A tyrosine near the C-terminus of the gammaproteobacterial ribosomal maturation protein DarP lies among charged side chains at one end of a long, largely helical site, where it meets a 93-residue minibinder. The structures and effects described here are computed predictions, plausible but untested by experiment.

The target sequence is: MVRPRNVNRTKQKKETPDWEQEEFESRTDIKKAAQAVTDLGEQMSEYSPSTLKTFNLPDELLKAILLLKEMRNGPAIKRQKLYIGKYLRKNEDLITQIKQRLFEIEQKSKQQAVHFHRLEKWRDRLVSEGDEALNEFMALYTHADRTQLRQWIRNAQKEAEQNKPPKSYRAIFQYLKGLEW

The starting binder sequence is: MSEKDKKKKGQKHWLEAKIESKEDLLEFLLKYQEILVDLYNDNAKSAIRNKKGGKISEKSKKLLKSLAKDIQENRENIIKVIKEIQELQKKIQ

The two are predicted to dock like this:
């Protein structure tokens, strides 16, 4: 007579959907996931101390990340990243908490799509309209570098007239991406 | 090279630059989808692990619903950007 209750058999068959299984089938996917946890400390070190306090981290971890921000020695930076990664791998709920906070800090995908469209529009206006668009842009975004933008706009217009690769056109977009909006 | 050929080559380069900016957005949206799915799965596991009386907390239900909505919206944005890239690629052909 077989055991009447075999909960593990039934539940285990349903706990791992095919799409979740496929996400981690390759050795590359396993390495990418491990690297992502190791890099989390570096990602957090890019935020201000006041922003980092909103993560509600244990004091030991917060201090380790703040120390990483100030390091300049390559081998010391590497050791500190490994220490933070080891700390995080022992604390799965903490990893979830950090990822959720990083998600909340980053713009939602809809806002990112609208933002990129706005950047494309400004890039194209700056190149096509020149100083008129630049004046409007600088009135709205006074912290931007007018001199650098004007140089790229002029070069992009020359590149277009000469049918050259649009190096300055690309540079304008990358600058706008890095700007605080 | 004729003026006509030079103009066609220049137009191709400029279309490629427009595609590049959309590929930057697509790369972000794909990475964001991975983050959203990972967050959903982690929070679903935590919610099940932390059940009280066989029920998932209202805080967890609200978070999972929000993440599911964001996953769907991001998928729609990915599709839109792919279609935009495809339309630009047709102009190069």
């Amino acid at each position: 007579m077989v055991r009447p209750r075999n909960v593990n058999r039934t539940k285990q068959k349903k706990e791992t959907p095919d799409w979740e299984q496929e996400e981690f089938e390759s050795r590359t996917d396993i390495k990418k996931a491990a690297q992502a946890v190791t890099d989390l400390g570096e990602q957090m070190s890019e935020y201000s101390p006041s922003t980092l306090k909103t993560f509600n981290l244990p004091d030991e971890l917060l201090k380790a990340i703040l120390l990483l921000k100030e390091m300049r020695n390559g081998p010391a930076i590497k050791r500190q990243k490994l220490y933070i990664g080891k700390y995080l791998r022992k604390n799965e709920d903490l990893i979830t908490q950090i990822k959720q906070r990083l998600f909340e800090i980053e713009q939602k995908s809809k806002q990112q799509a609208v933002h990129f469209h706005r950047l494309e529009k400004w890039r194209d206006r700056l190149v096509s309209e020149g100083d008129e668009a630049l004046n409007e842009f600088m009135a709205l975004y006074t912290h931007a570098d007018r001199t650098q933008l004007r140089q790229w706009i002029r070069n992009a217009q020359k590149e277009a007239e000469q049918n050259k690769p649009p190096k300055s056109y690309r540079a304008i977009f990358q600058y706008l991406k890095g700007l605080e909006w | 090279m004729s003026e006509k050929d030079k103009k066609k080559k220049g137009q191709k380069h400029w279309l490629e630059a427009k595609i590049e900016s959309k590929e930057d957005l697509l790369e972000f949206l794909l990475k964001y989808q991975e983050i959203l799915v990972d967050l959903y799965n982690d929070n679903a596991k935590s919610a099940i692990r932390n059940k009280k009386g066989g029920k998932i907390s209202e805080k967890s239900k609200k978070l999972l619903k929000s993440l599911a909505k964001d996953i769907q919206e991001n998928r729609e944005n990915i599709i839109k950007v792919i279609k935009e890239i495809q339309e630009l690629q047709k102009k190069i052909q």

The binder's first helix runs along the site. Its W14, A17 and K18 surround that tyrosine, target Y169, while S21 and K22 reach target E120. Binder L25, F28 and Y32 cover the target helix from S109 to F116, and binder L36 and L39, joined by L67 of the second helix, rest against target F103.

The first variant, D24N, has weaker predicted binding than the start. Binder D24, in the first helix, forms a hydrogen bond with target Q174 and a salt bridge with K177. Asparagine keeps the shape without the charge, which may explain the loss, but the variant cannot be placed reliably on the target.

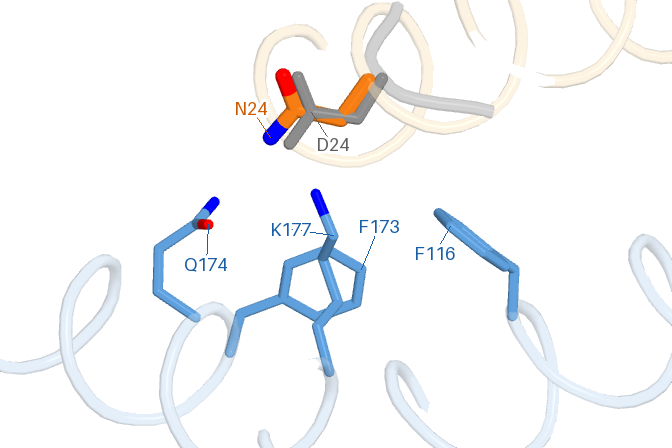
D24N is overlaid on the earlier pose, with the old side chain gray, the new one orange, and target F116, F173, Q174 and K177 blue. Dashes in these pictures mark polar contacts in a single prediction; a bond that most other predictions lack is treated as absent in the text.

D42G, further along that helix, is expected to help and becomes the running best. The aspartate only grazes target T96 and K99, whereas the glycine, in a shifted pose, lies near E46 and Y47. Binder D38 gains hydrogen bonds to target S48 and T51, and binder L39 trades target F103 for Y47. Removing an acidic side chain plausibly lets the helix settle beside the acidic E46.

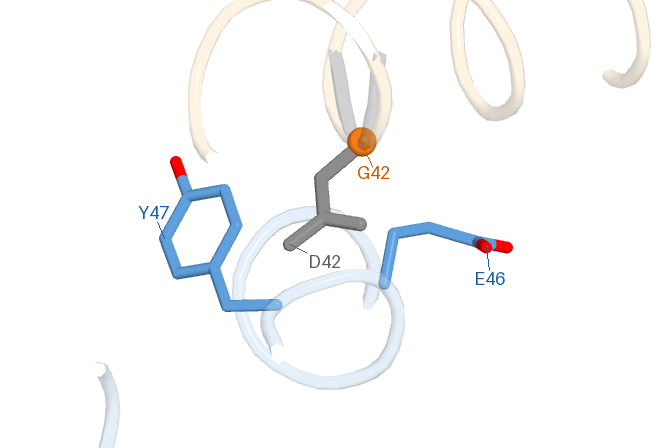
D42G is shown in the new pose with target E46 and Y47.

N43S, at the next position, is predicted to destabilize the complex. The asparagine hydrogen-bonds to target Q43 and Y47, while serine, probably too short to reach, finds no lasting partner. Binder D24 also loses its bond to target Q174, and binder L67 its contact with target E106.

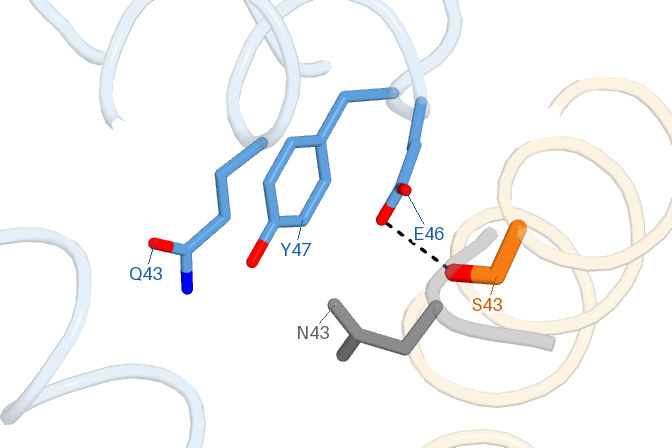
N43S is shown with target Q43, E46 and Y47.

With N50L, predicted binding is essentially unchanged, and the asparagine stays. This first-helix position exchanges a marginal contact with target E42 for packing against D39. Such an acidic surface probably offers a leucine little reward.

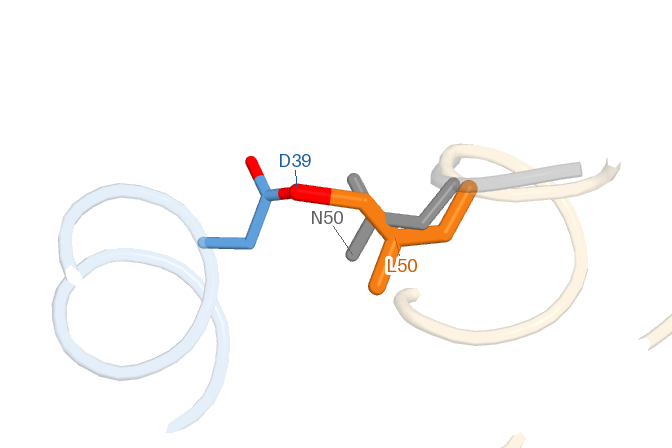
N50L is shown in the new pose beside target D39.

The combination of A17L, K18N and K59I is expected to hurt severely. In the running best, binder A17 fits against target Y169 and R170, and binder K18 hydrogen-bonds to Y169 and pairs with target D124; K59, on the binder's second helix, has no persistent contact. The variant has no dependable placement. Crowding at position 17 and loss of the lysine's reach at 18 are reasonable suspects, but their effects cannot be separated.

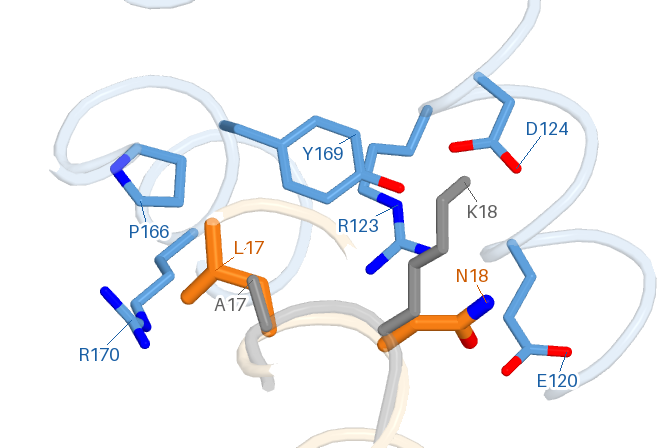
A17L and K18N are overlaid on the earlier pose with target E120, R123, D124, P166, Y169 and R170.

N43L makes no appreciable difference to predicted binding and is not kept. Leucine gives up the hydrogen bonds to target Q43 and Y47 and merely brushes Q43. Meanwhile binder Y32 gains a hydrogen bond to the backbone of target I105, and binder D38 packs against Y47, although binder L67 leaves target E106. Since leucine is tolerated and serine is not, bulk or these adjustments may make up for the missing amide.

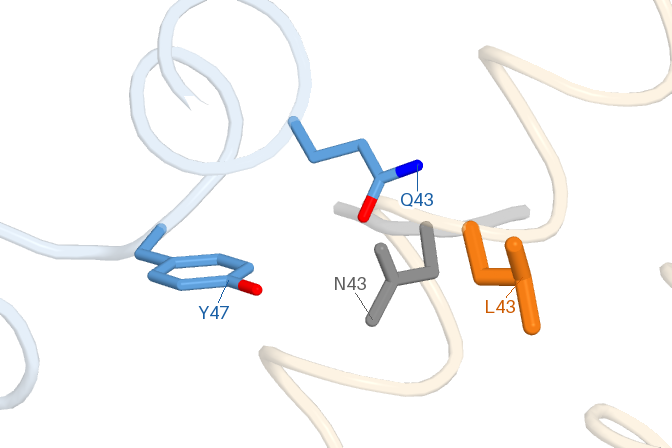
N43L is shown with target Q43 and Y47.

L29M is predicted to be neutral, so the running best stands. Midway along the first helix, the leucine just reaches target S109, and methionine holds no steady contact. Binder D38 gains packing against target Y47, without evident benefit.

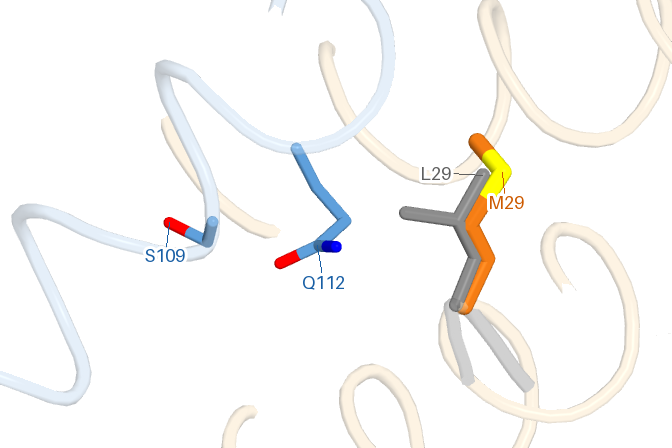
L29M is shown with target S109 and Q112.

Predicted binding is weaker with L39F. The binder's leucine sits among target Y47, L102 and I105, but phenylalanine retains only Y47. Binder Y32, N43 and R49 also lose interactions with target K108, Y47 and E46, respectively. The larger, flat ring seems to fit this hydrophobic patch less well than a branched side chain.

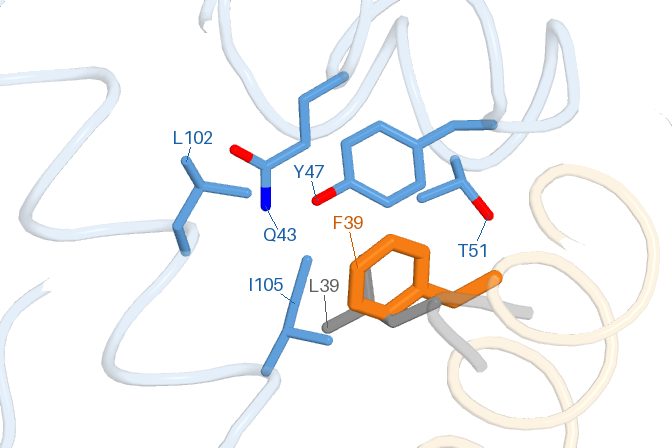
L39F is shown with target Q43, Y47, T51, L102 and I105.

Together, D24R, L36P and L63I are predicted to destabilize the complex greatly. Beforehand, binder D24 pairs with target K177, binder L36 leans on target I105, and second-helix L63 skims target Q43 and E106; afterwards no trustworthy pose emerges. Arginine would bring a positive charge near K177, and proline would break the first helix's backbone hydrogen bonding, though neither can be blamed alone.

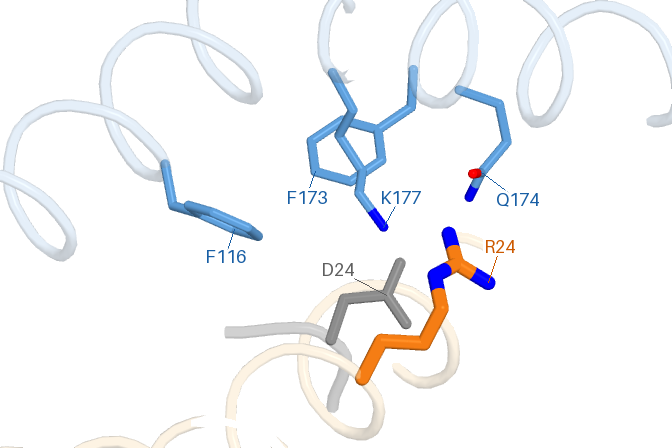
D24R is overlaid on the earlier pose with target F116, F173, Q174 and K177.

S21T strengthens predicted binding and joins D42G in the running best. Like serine, threonine hydrogen-bonds to target E120 and lies against F173, although the bond to R123 disappears, as does that from binder D24 to target Q174. Binder L25 gains packing with target Q112, and binder F28 with target K108. The added methyl group may seat this stretch of the first helix more snugly.

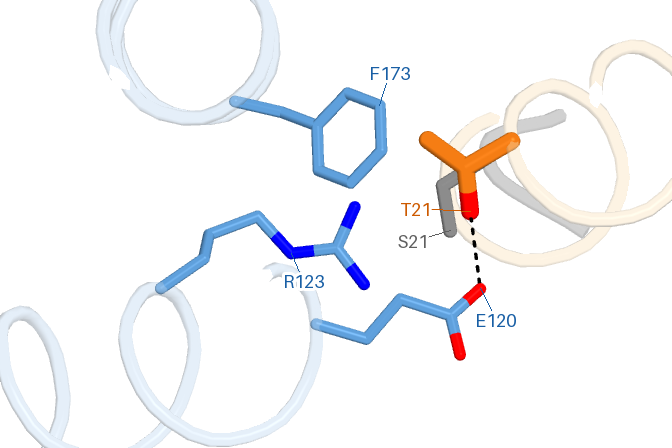
S21T is shown with target E120, R123 and F173.

A variant carrying K7Y, N43H and R49M, all in the first helix, is expected to hurt. Tyrosine makes less contact with target N163 than lysine does, histidine packs against target E46 instead of bonding to Q43, and methionine forfeits the arginine's salt bridges to target E42 and E46. The binder shifts, separating its D38 from target T51 and its L39 from target L102. Lost charge pairing is a plausible cause, but no variant isolates it.

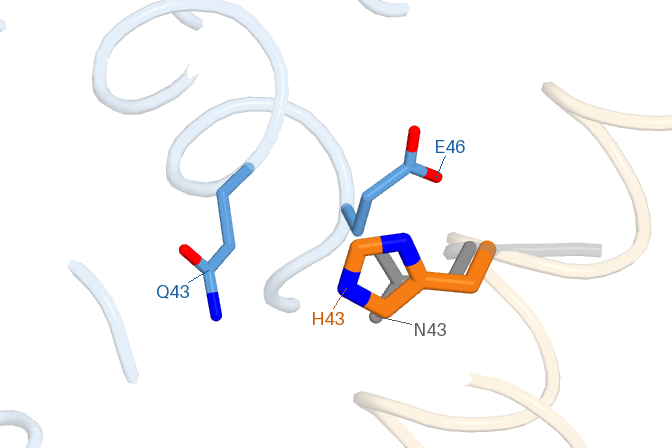
N43H is shown in the new pose with target Q43 and E46.

Y32G leaves predicted binding about where it was and is not adopted. The tyrosine, in the middle of the first helix, covers target I105, K108 and S109, whereas glycine scarcely meets S109. The contacts do not explain why removing the ring costs so little.

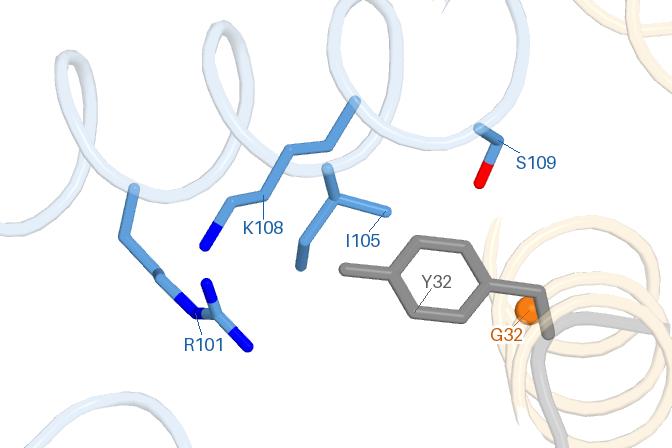
Y32G is shown with target R101, I105, K108 and S109.

D70A, on the second helix, is predicted to stabilize the complex and is carried forward. The aspartate forms a salt bridge with target K110 but also sits close to the negatively charged E106. Alanine packs against E106, and binder L29, L36 and L39 gain contacts with target S109, I105 and T51, respectively. Relief of repulsion, perhaps aided by alanine's preference for helices, appears to outweigh the lost salt bridge.

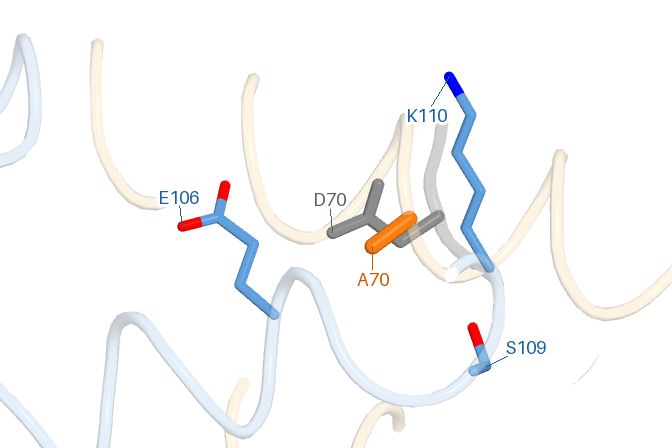
D70A is shown with target E106, S109 and K110.

K18F makes predicted binding much weaker. The binder's lysine, though near the positive target R123, pairs with D124 and both hydrogen-bonds to and lies along Y169. Phenylalanine preserves only the packing, and binder K7 loses touch with target N163. The charged tip therefore seems to supply something in this polar setting that a ring cannot.

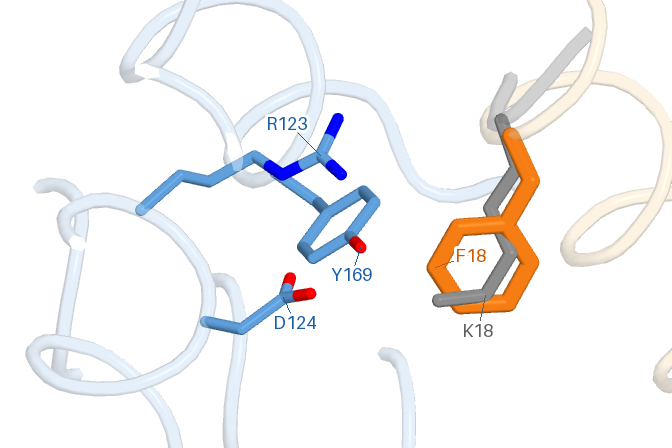
K18F is shown with target R123, D124 and Y169.

Combining T21I, Y32G and K59E is expected to help, and all three enter the running best. Isoleucine gives up the hydrogen bond to target E120 but still packs against E120 and F173, and adds F116. Glycine leaves target I105 and K108. Binder K59 pairs with target E22 while lying near the like-charged target K99; glutamate instead forms a salt bridge with K99. Binder K18 loses its hydrogen bond to Y169, and binder E20 and D24 lose packing with target R170 and F116, respectively. As Y32G alone is neutral in an earlier background, the gain probably comes from position 21, position 59 or both.

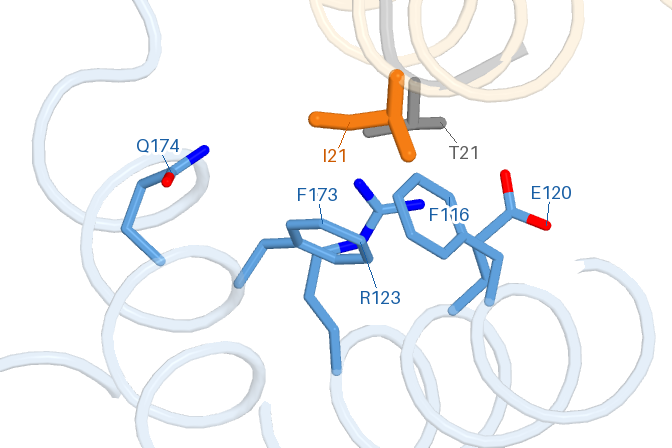
T21I is shown with target F116, E120, R123, F173 and Q174.

This last variant is the best overall, with far stronger predicted binding than the start, from which it differs by the replacements S21I, Y32G, D42G, K59E and D70A.

Its sequence is: MSEKDKKKKGQKHWLEAKIEIKEDLLEFLLKGQEILVDLYNGNAKSAIRNKKGGKISEESKKLLKSLAKAIQENRENIIKVIKEIQELQKKIQ

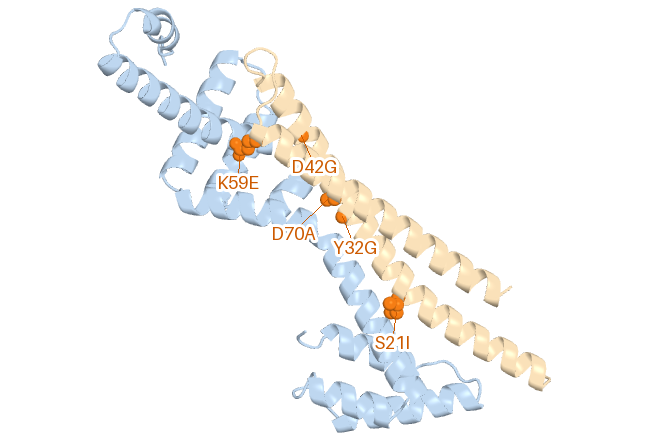
The final complex is shown with the target pale blue, the binder pale orange, and side chains that differ from the start as orange spheres.

Against DarP, the predictions favor a long helix that engages two aromatic regions. In the first, binder W14 lies against target Y169 and P166, accompanied by a small residue at 17 and a lysine at 18. Binder position 21 suits a β-branched side chain against target F173, with binder L25 extending the packing over target F116. In the second region, around target Y47, the preferred binder has leucine at 39, glycine rather than aspartate at 42, and asparagine or leucine at 43. Binder D38 bonds to target S48 and T51, and binder R49 pairs with target E42 and E46. On the second helix, the predictions favor alanine at 70 beside target E106 and, less certainly, glutamate at 59 opposite target K99. Binder positions 29, 32 and 50 tolerate the replacements tried.

The predictions disfavor phenylalanine at binder positions 18 and 39, serine at 43, and an acid at 70. They also argue against replacing binder D24, despite its absence from the final contacts, and, on evidence from a combined variant only, against proline within the first helix.